# Designing a minibinder for a TfoX-domain protein

The target is a TfoX N-terminal domain-containing protein from Alphaproteobacteria, possibly just one domain of it: MAQPWLNELSELVEGLTGSGVDREKITCKHFFSGAAAYVGGQIFMSLSPAGLALKLPEVDCVTLMADGGKPLKYFAKSPVKKGYVVLPDKVGKDNEQLHGWISRSLGHVDQTITNAKEIS

The starting design is a 91-residue minibinder: MSEFIEYFKKLDEKDRKIVIIIAREIIAAARRAKKNGEDPTEEAYKTIDRLMDKYENNPEVFDLIYYIFIMAMGDGDLSELEELLELLENQ

Here is the predicted structure of the unmutated complex.
Amino acid sequence: MAQPWLNELSELVEGLTGSGVDREKITCKHFFSGAAAYVGGQIFMSLSPAGLALKLPEVDCVTLMADGGKPLKYFAKSPVKKGYVVLPDKVGKDNEQLHGWISRSLGHVDQTITNAKEIS
Amino acid sequence: MSEFIEYFKKLDEKDRKIVIIIAREIIAAARRAKKNGEDPTEEAYKTIDRLMDKYENNPEVFDLIYYIFIMAMGDGDLSELEELLELLENQ
């Protein structure tokens, strides 16, 4: 069946090392036009025909957009999805940069969950 | 279509009911826009934006909502979406 996005995303997750987040907590899910990765029930990364997108703080999204990244939209007329950025091709081709930004996304999403747990 | 139904059948009963309610909501929004001579695309975007925020972290439901939205936004392919809804309601 047509699950190339899930296979590719799963391989990317399996290749992560030194992320600071337990890889066991990451779940990849298939959907019809792509795949997404979740940590603690929270989406942080998606892979689709739009590209490889990360959920990041706004300042990091701005940084990546200035470096050739794109806003994430599911449809041409859709609003820009806040807090997401499609990675520049050059970042996606450089494993060190790619893994660095993925690790930052994991920390961003997991930090939100971690902060809530620290208070309790 | 058949892939959509396979995914739908794997959902638990709660999520299946959610997907049906959402499909009805999207179809209703598109029908109202068409009857009013308005752009059904614009009205559907408002609806889907709300729903995507609500279900961002439920991937199985989200994926089916996304598919339904694409069908509603297709080149007037509302009849196919209405057929899908009938199939879902009879599951």

The target site combines strand residues K29, H30, Y38, Q42, I43, K55 and Y84 with loop residues F31, F32, G41, Y74, F75, K77, S78, P79 and K81, a surface rich in aromatic rings and lysines. Every structure and outcome here is computed, with no experimental check. Each round mutates the current lead, the best design so far.

## The binder's helices

What does F4→I/Y67→L do to the starting design? These aromatics sit in helices 1 and 4, and their contacts are unknown because the start has no reliable placement on the target. The variant is expected to be a weaker binder. It has no reliable placement either, so contacts offer no explanation.

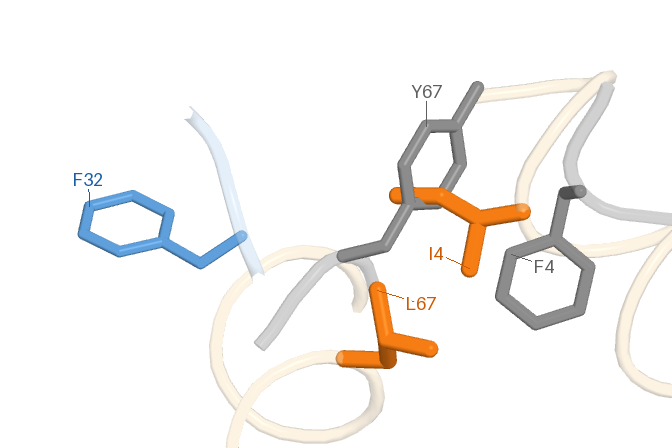
Y67→L/F4→I near target F32, with old side chains in gray, new ones in orange and target residues in blue. Dashes in these pictures mark polar contacts in a single prediction; the discussion ignores those that don't recur across predictions.

What about I48→F/D63→N, in helices 3 and 4? Again, the old residues have no known partners. Computed binding goes up, and this becomes the current lead. The binder now docks convincingly: F48 rests against target F75, and N63 hydrogen-bonds to the backbone of target H30 and F32. Ring packing and an amide that can both donate and accept hydrogen bonds may each help.

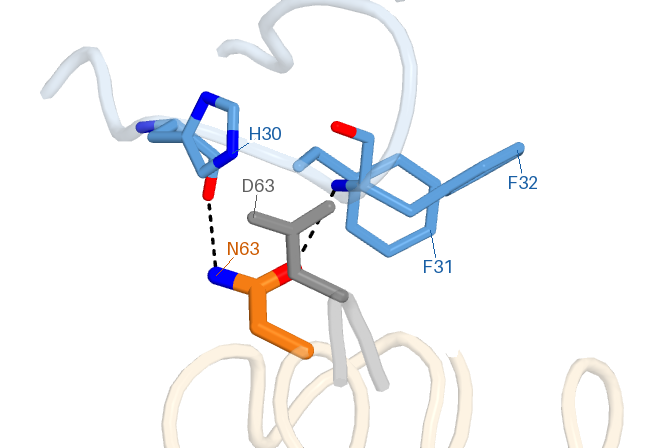
D63→N beside target H30, F31 and F32.

## The connecting loop and helix 4

How does E56→D fare? In the loop between helices 3 and 4, E56 forms salt bridges with target K55 and K81, hydrogen-bonds to Y84, touches F31 and I43, and has a backbone hydrogen bond to Y38. The predicted effect is strongly negative, and the binder's placement becomes uncertain. Aspartate keeps the charge but is one carbon shorter, so reach probably matters.

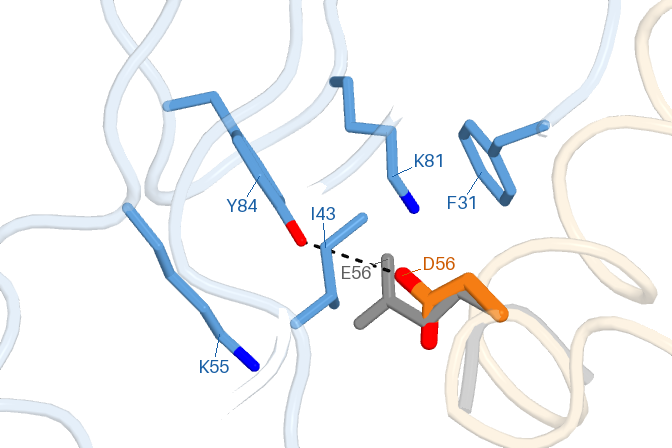
E56→D among target F31, I43, K55, K81 and Y84.

What follows from D49→I/Y66→R? D49, in helix 3, lies against target P79, while Y66, in helix 4, lies against F32. The pair is predicted to impair binding severely. No clear docking remains. Trading a ring for a positive charge near a lysine-rich surface is a plausible cause, though isoleucine may contribute.

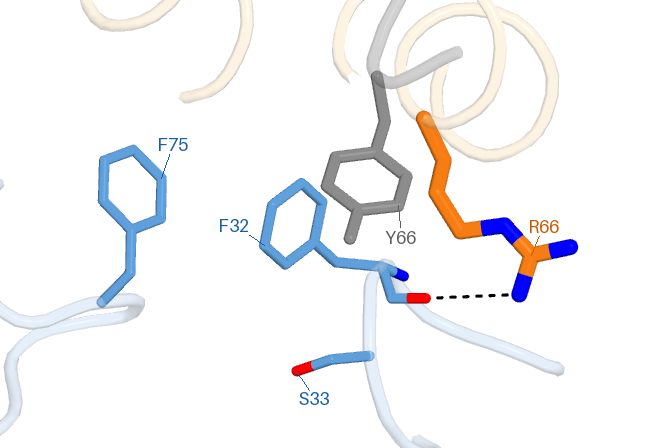
Y66→R near target F32, S33 and F75.

How does helix 4 take E60→L/N63→T? E60 forms a salt bridge with target K29, and N63 bonds to the H30 and F32 backbone. This variant scores below the current lead, and the model cannot place it reliably. Leucine cannot pair with lysine, and threonine may be too short to replace the amide.

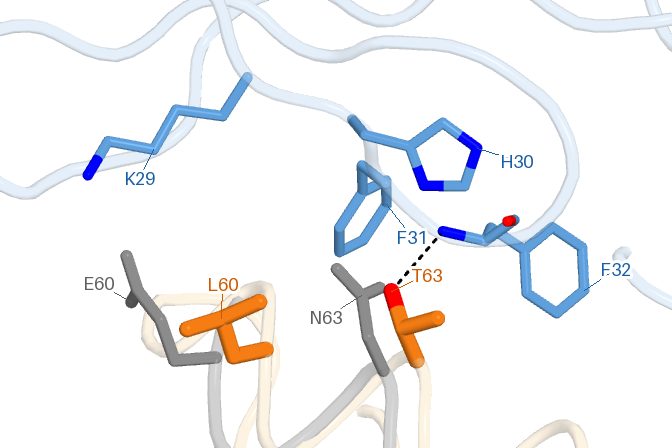
N63→T/E60→L with target K29, H30, F31 and F32.

## Contacts with the target's loops

What happens with Y45→E/N63→M? Y45, in helix 3, packs against target F75 and K77, while N63 holds the target backbone. Computed binding goes down. E45 touches only F75, and M63 finds no lasting partner. Nearby, binder E42 gains a salt bridge to K77, F48 reaches F32 and D49 bonds to S78, while T41 loses K77, D49 loses P79 and M52 loses F32. The gains apparently cannot offset the lost packing and backbone bonds.

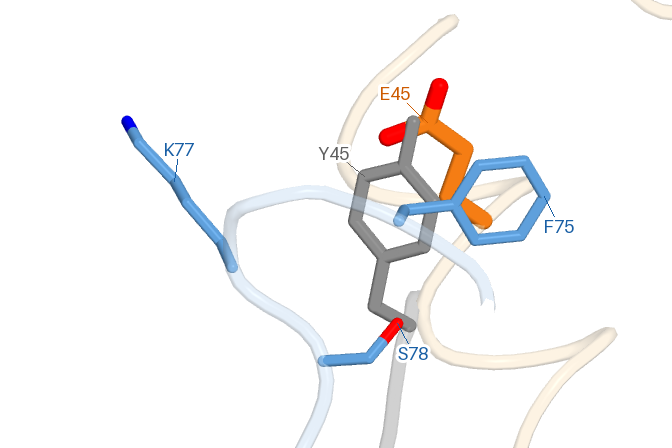
Y45→E beside target F75, K77 and S78.

And E56→D/F62→H? E56 links target K55, K81 and Y84, and F62, in helix 4, rests on F31 and F32. The result is expected to be a much weaker binder, with no dependable docking. E56→D does as much alone, so this says little about histidine.

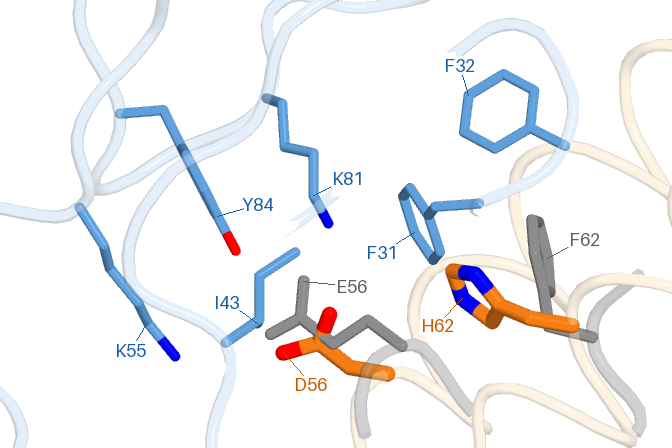
E56→D/F62→H laid onto the earlier design's pose, with target F31, F32, I43, K55, K81 and Y84.

What is the effect of M52→K? This helix 3 methionine lies among target F31, F32, Y74 and K81. Predicted binding falls sharply, and the complex loses its defined arrangement. A positive charge among rings and next to K81 probably suffers both poor hydration and repulsion.

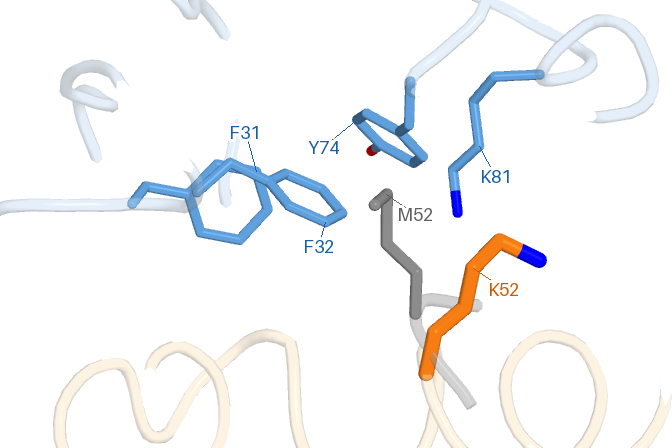
M52→K among target F31, F32, Y74 and K81.

What does P40→V/T41→E bring? Loop residue P40 has no persistent target contact, and T41, at the start of helix 3, touches K77. The predicted effect is positive, making this the current lead. E41 keeps that packing and adds a salt bridge to K77, while V40 stays clear of the target. The charge pair is the likelier reason, though neither mutation is tested alone.

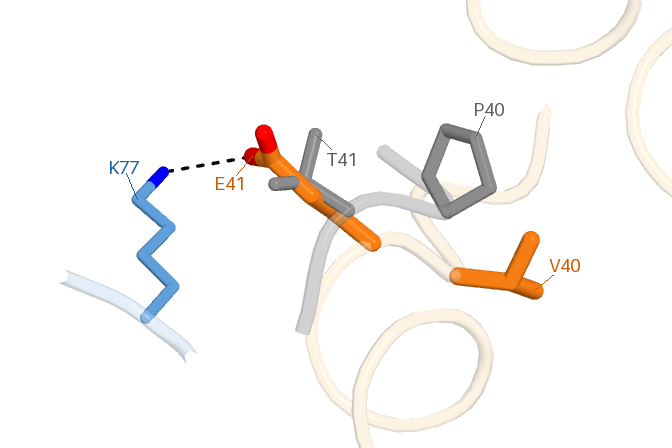
T41→E/P40→V near target K77.

How does helix 3 respond to Y45→I/M52→Y? Y45 covers target F75 and K77, and M52 contacts F31, F32, Y74 and K81. The variant scores far below the current lead. I45 loses F75, and Y52 gains a hydrogen bond to Y74 but loses F32. Binder E41 also stops packing on K77, and E56 loses F31 and its K81 salt bridge. The bulky tyrosine may crowd E56, while isoleucine covers less surface than the ring it replaces.

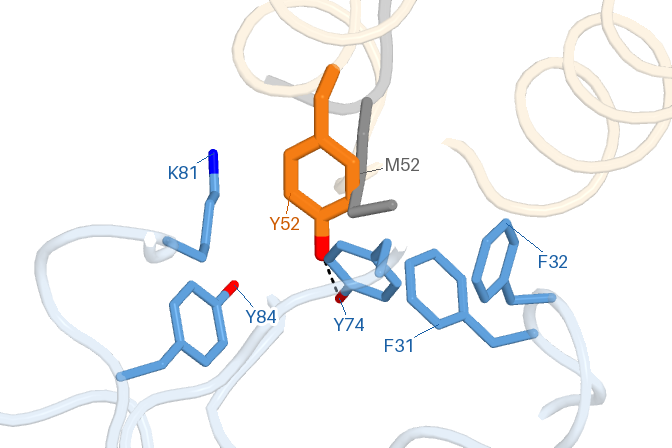
M52→Y with target F31, F32, Y74, K81 and Y84.

What comes of F62→R/N63→Y? F62 packs against target F31 and F32, and N63 bonds to the adjoining backbone. Computed binding drops steeply, with no credible placement left. Arginine brings charge to a hydrophobic patch and tyrosine lacks the amide, so either could be responsible.

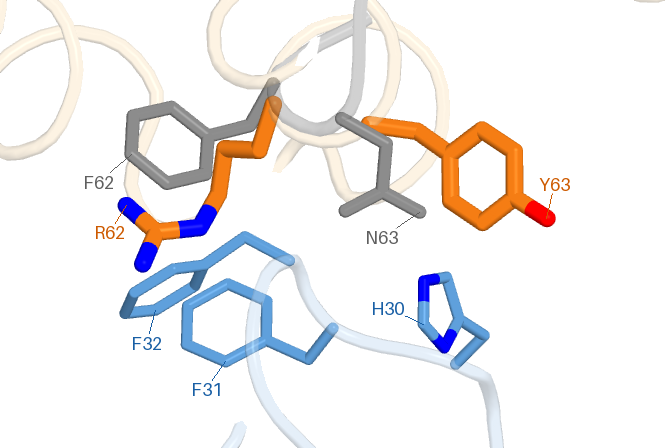
F62→R/N63→Y laid onto the earlier design's pose, with target H30, F31 and F32.

## Around the target's K81 and Q42

Where does M52→F/E56→H lead? Both binder residues contact target F31 and K81, with M52 also touching F32 and Y74, and E56 bonding to K55 and Y84. The pair is predicted to impair binding greatly, and docking becomes uncertain. Histidine removes the negative charge that pairs with the lysines, and a ring at 52 may add crowding.

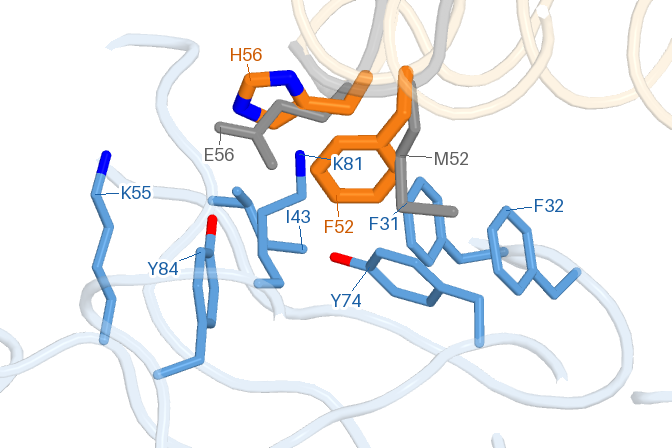
E56→H/M52→F with target F31, F32, I43, K55, Y74, K81 and Y84.

How does M52→N/E80→P compare? M52 sits against target F31, F32, Y74 and K81, whereas E80, in helix 5, has no lasting target contact. This design is expected to be a stronger binder and becomes the current lead. N52 keeps Y74 and hydrogen-bonds to K81, although both it and E56 lose F31, and N52 also lacks the F32 contact. A compact, neutral amide may suit K81 better than methionine does. P80 remains off the interface, but an indirect effect is possible.

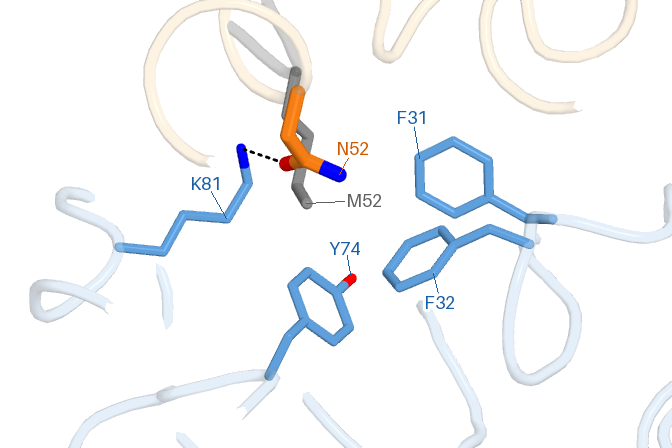
M52→N among target F31, F32, Y74 and K81.

What about E56→W/N57→T in the binder's loop? E56 bonds to target K55, K81 and Y84, while N57 packs against Q42 and hydrogen-bonds to it and to the I43 backbone. The predicted effect is heavily negative. The binder no longer settles in place, probably because tryptophan cannot form the salt bridges and threonine may miss the amide's partners.

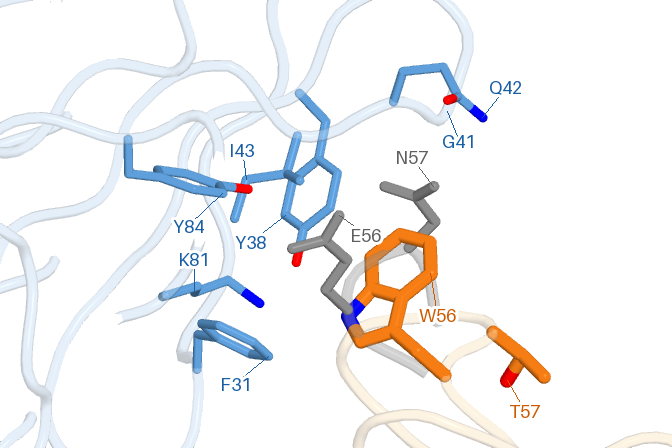
E56→W/N57→T laid onto the earlier design's pose, with target F31, Y38, G41, Q42, I43, K81 and Y84.

## The target's phenylalanines and P79

What does F62→L/Y66→E change? F62 contacts target F31 and F32, and Y66 now spans F32 and F75. Computed binding goes down a long way. L62 keeps only F31, E66 instead hydrogen-bonds to target S33, and binder F48 loses its contact with F32. New packing of binder Y45 on S78, N63 on F31 and Y67 on F32 does not compensate, suggesting that F32 favors the original rings around it.

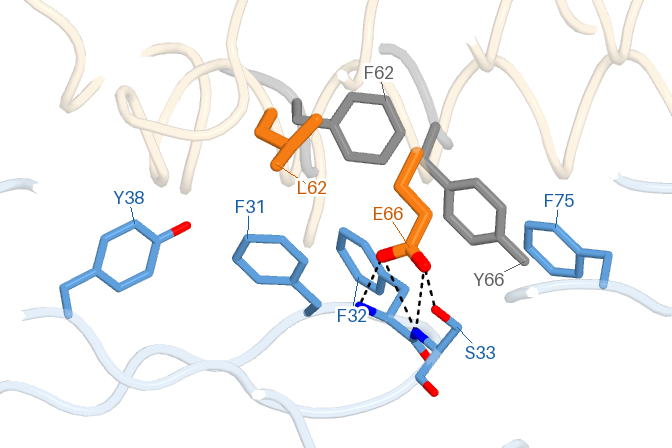
Y66→E/F62→L with target F31, F32, S33, Y38 and F75.

How does N57→F/Y66→F turn out? N57 bonds to target Q42 and the I43 backbone, and Y66 rests on F32 and F75. The variant scores well below the current lead and has no trustworthy placement. Since position 66 keeps its ring, losing the hydrogen bonds at 57 seems the likelier cause, though the tyrosine hydroxyl could matter too.

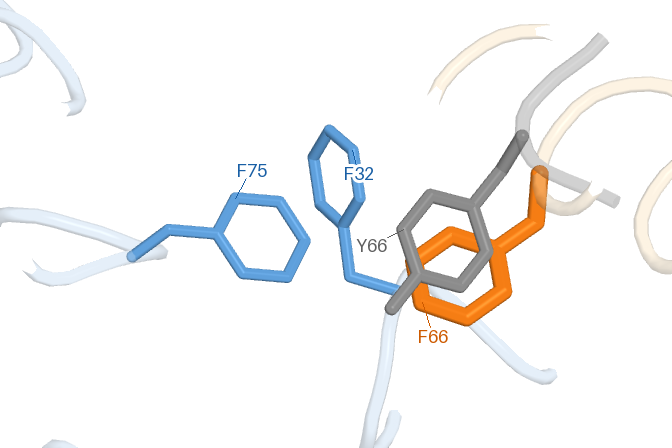
Y66→F beside target F32 and F75.

What does D49→S do on its own? D49, in helix 3, touches target P79. The mutation is predicted to improve binding and joins the current lead. S49 keeps the P79 contact, and neighboring F48 now also packs against target Y74. A small, uncharged side chain may sit more easily beside the nonpolar proline and let the helix settle.

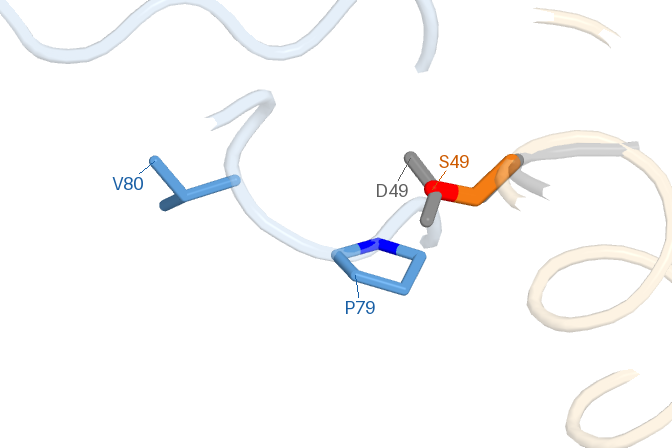
D49→S near target P79 and V80.

## The complex as a whole

The best design carries P40→V/T41→E/I48→F/D49→S/M52→N/D63→N/E80→P. It is expected to be a far stronger binder than the start, and its interface is confidently predicted.

Its sequence is: MSEFIEYFKKLDEKDRKIVIIIAREIIAAARRAKKNGEDVEEEAYKTFSRLNDKYENNPEVFNLIYYIFIMAMGDGDLSPLEELLELLENQ

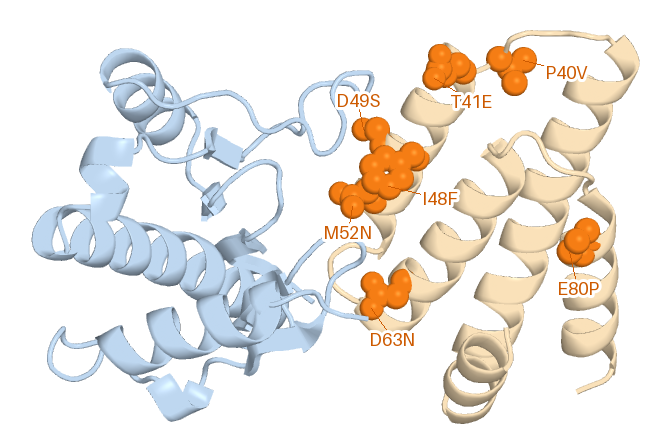
The final complex, with the target in pale blue, the binder in pale orange and side chains that differ from the start as orange spheres.

What does this target want from a binder? The predictions favor aromatic side chains at binder positions 45, 48, 62 and 66 to cover target F31, F32, Y74 and F75, with P59 packing against K29, F31 and Y38. They favor acids facing the lysines: E41 for K77, D53 for K81, E60 for K29, and especially E56, long enough to reach K55, K81 and Y84. Asparagine suits the hydrogen-bonding positions, with N52 facing K81, N57 facing Q42 and the I43 backbone, and N63 facing the H30 and F32 backbone. A small serine suits position 49, beside P79.

The predictions argue most directly against shortening E56 or placing lysine at 52. From paired mutations, where the cause is less certain, they also disfavor rings at 52, 56 or 57, charges at 62 or 66, and giving up Y45 or N63.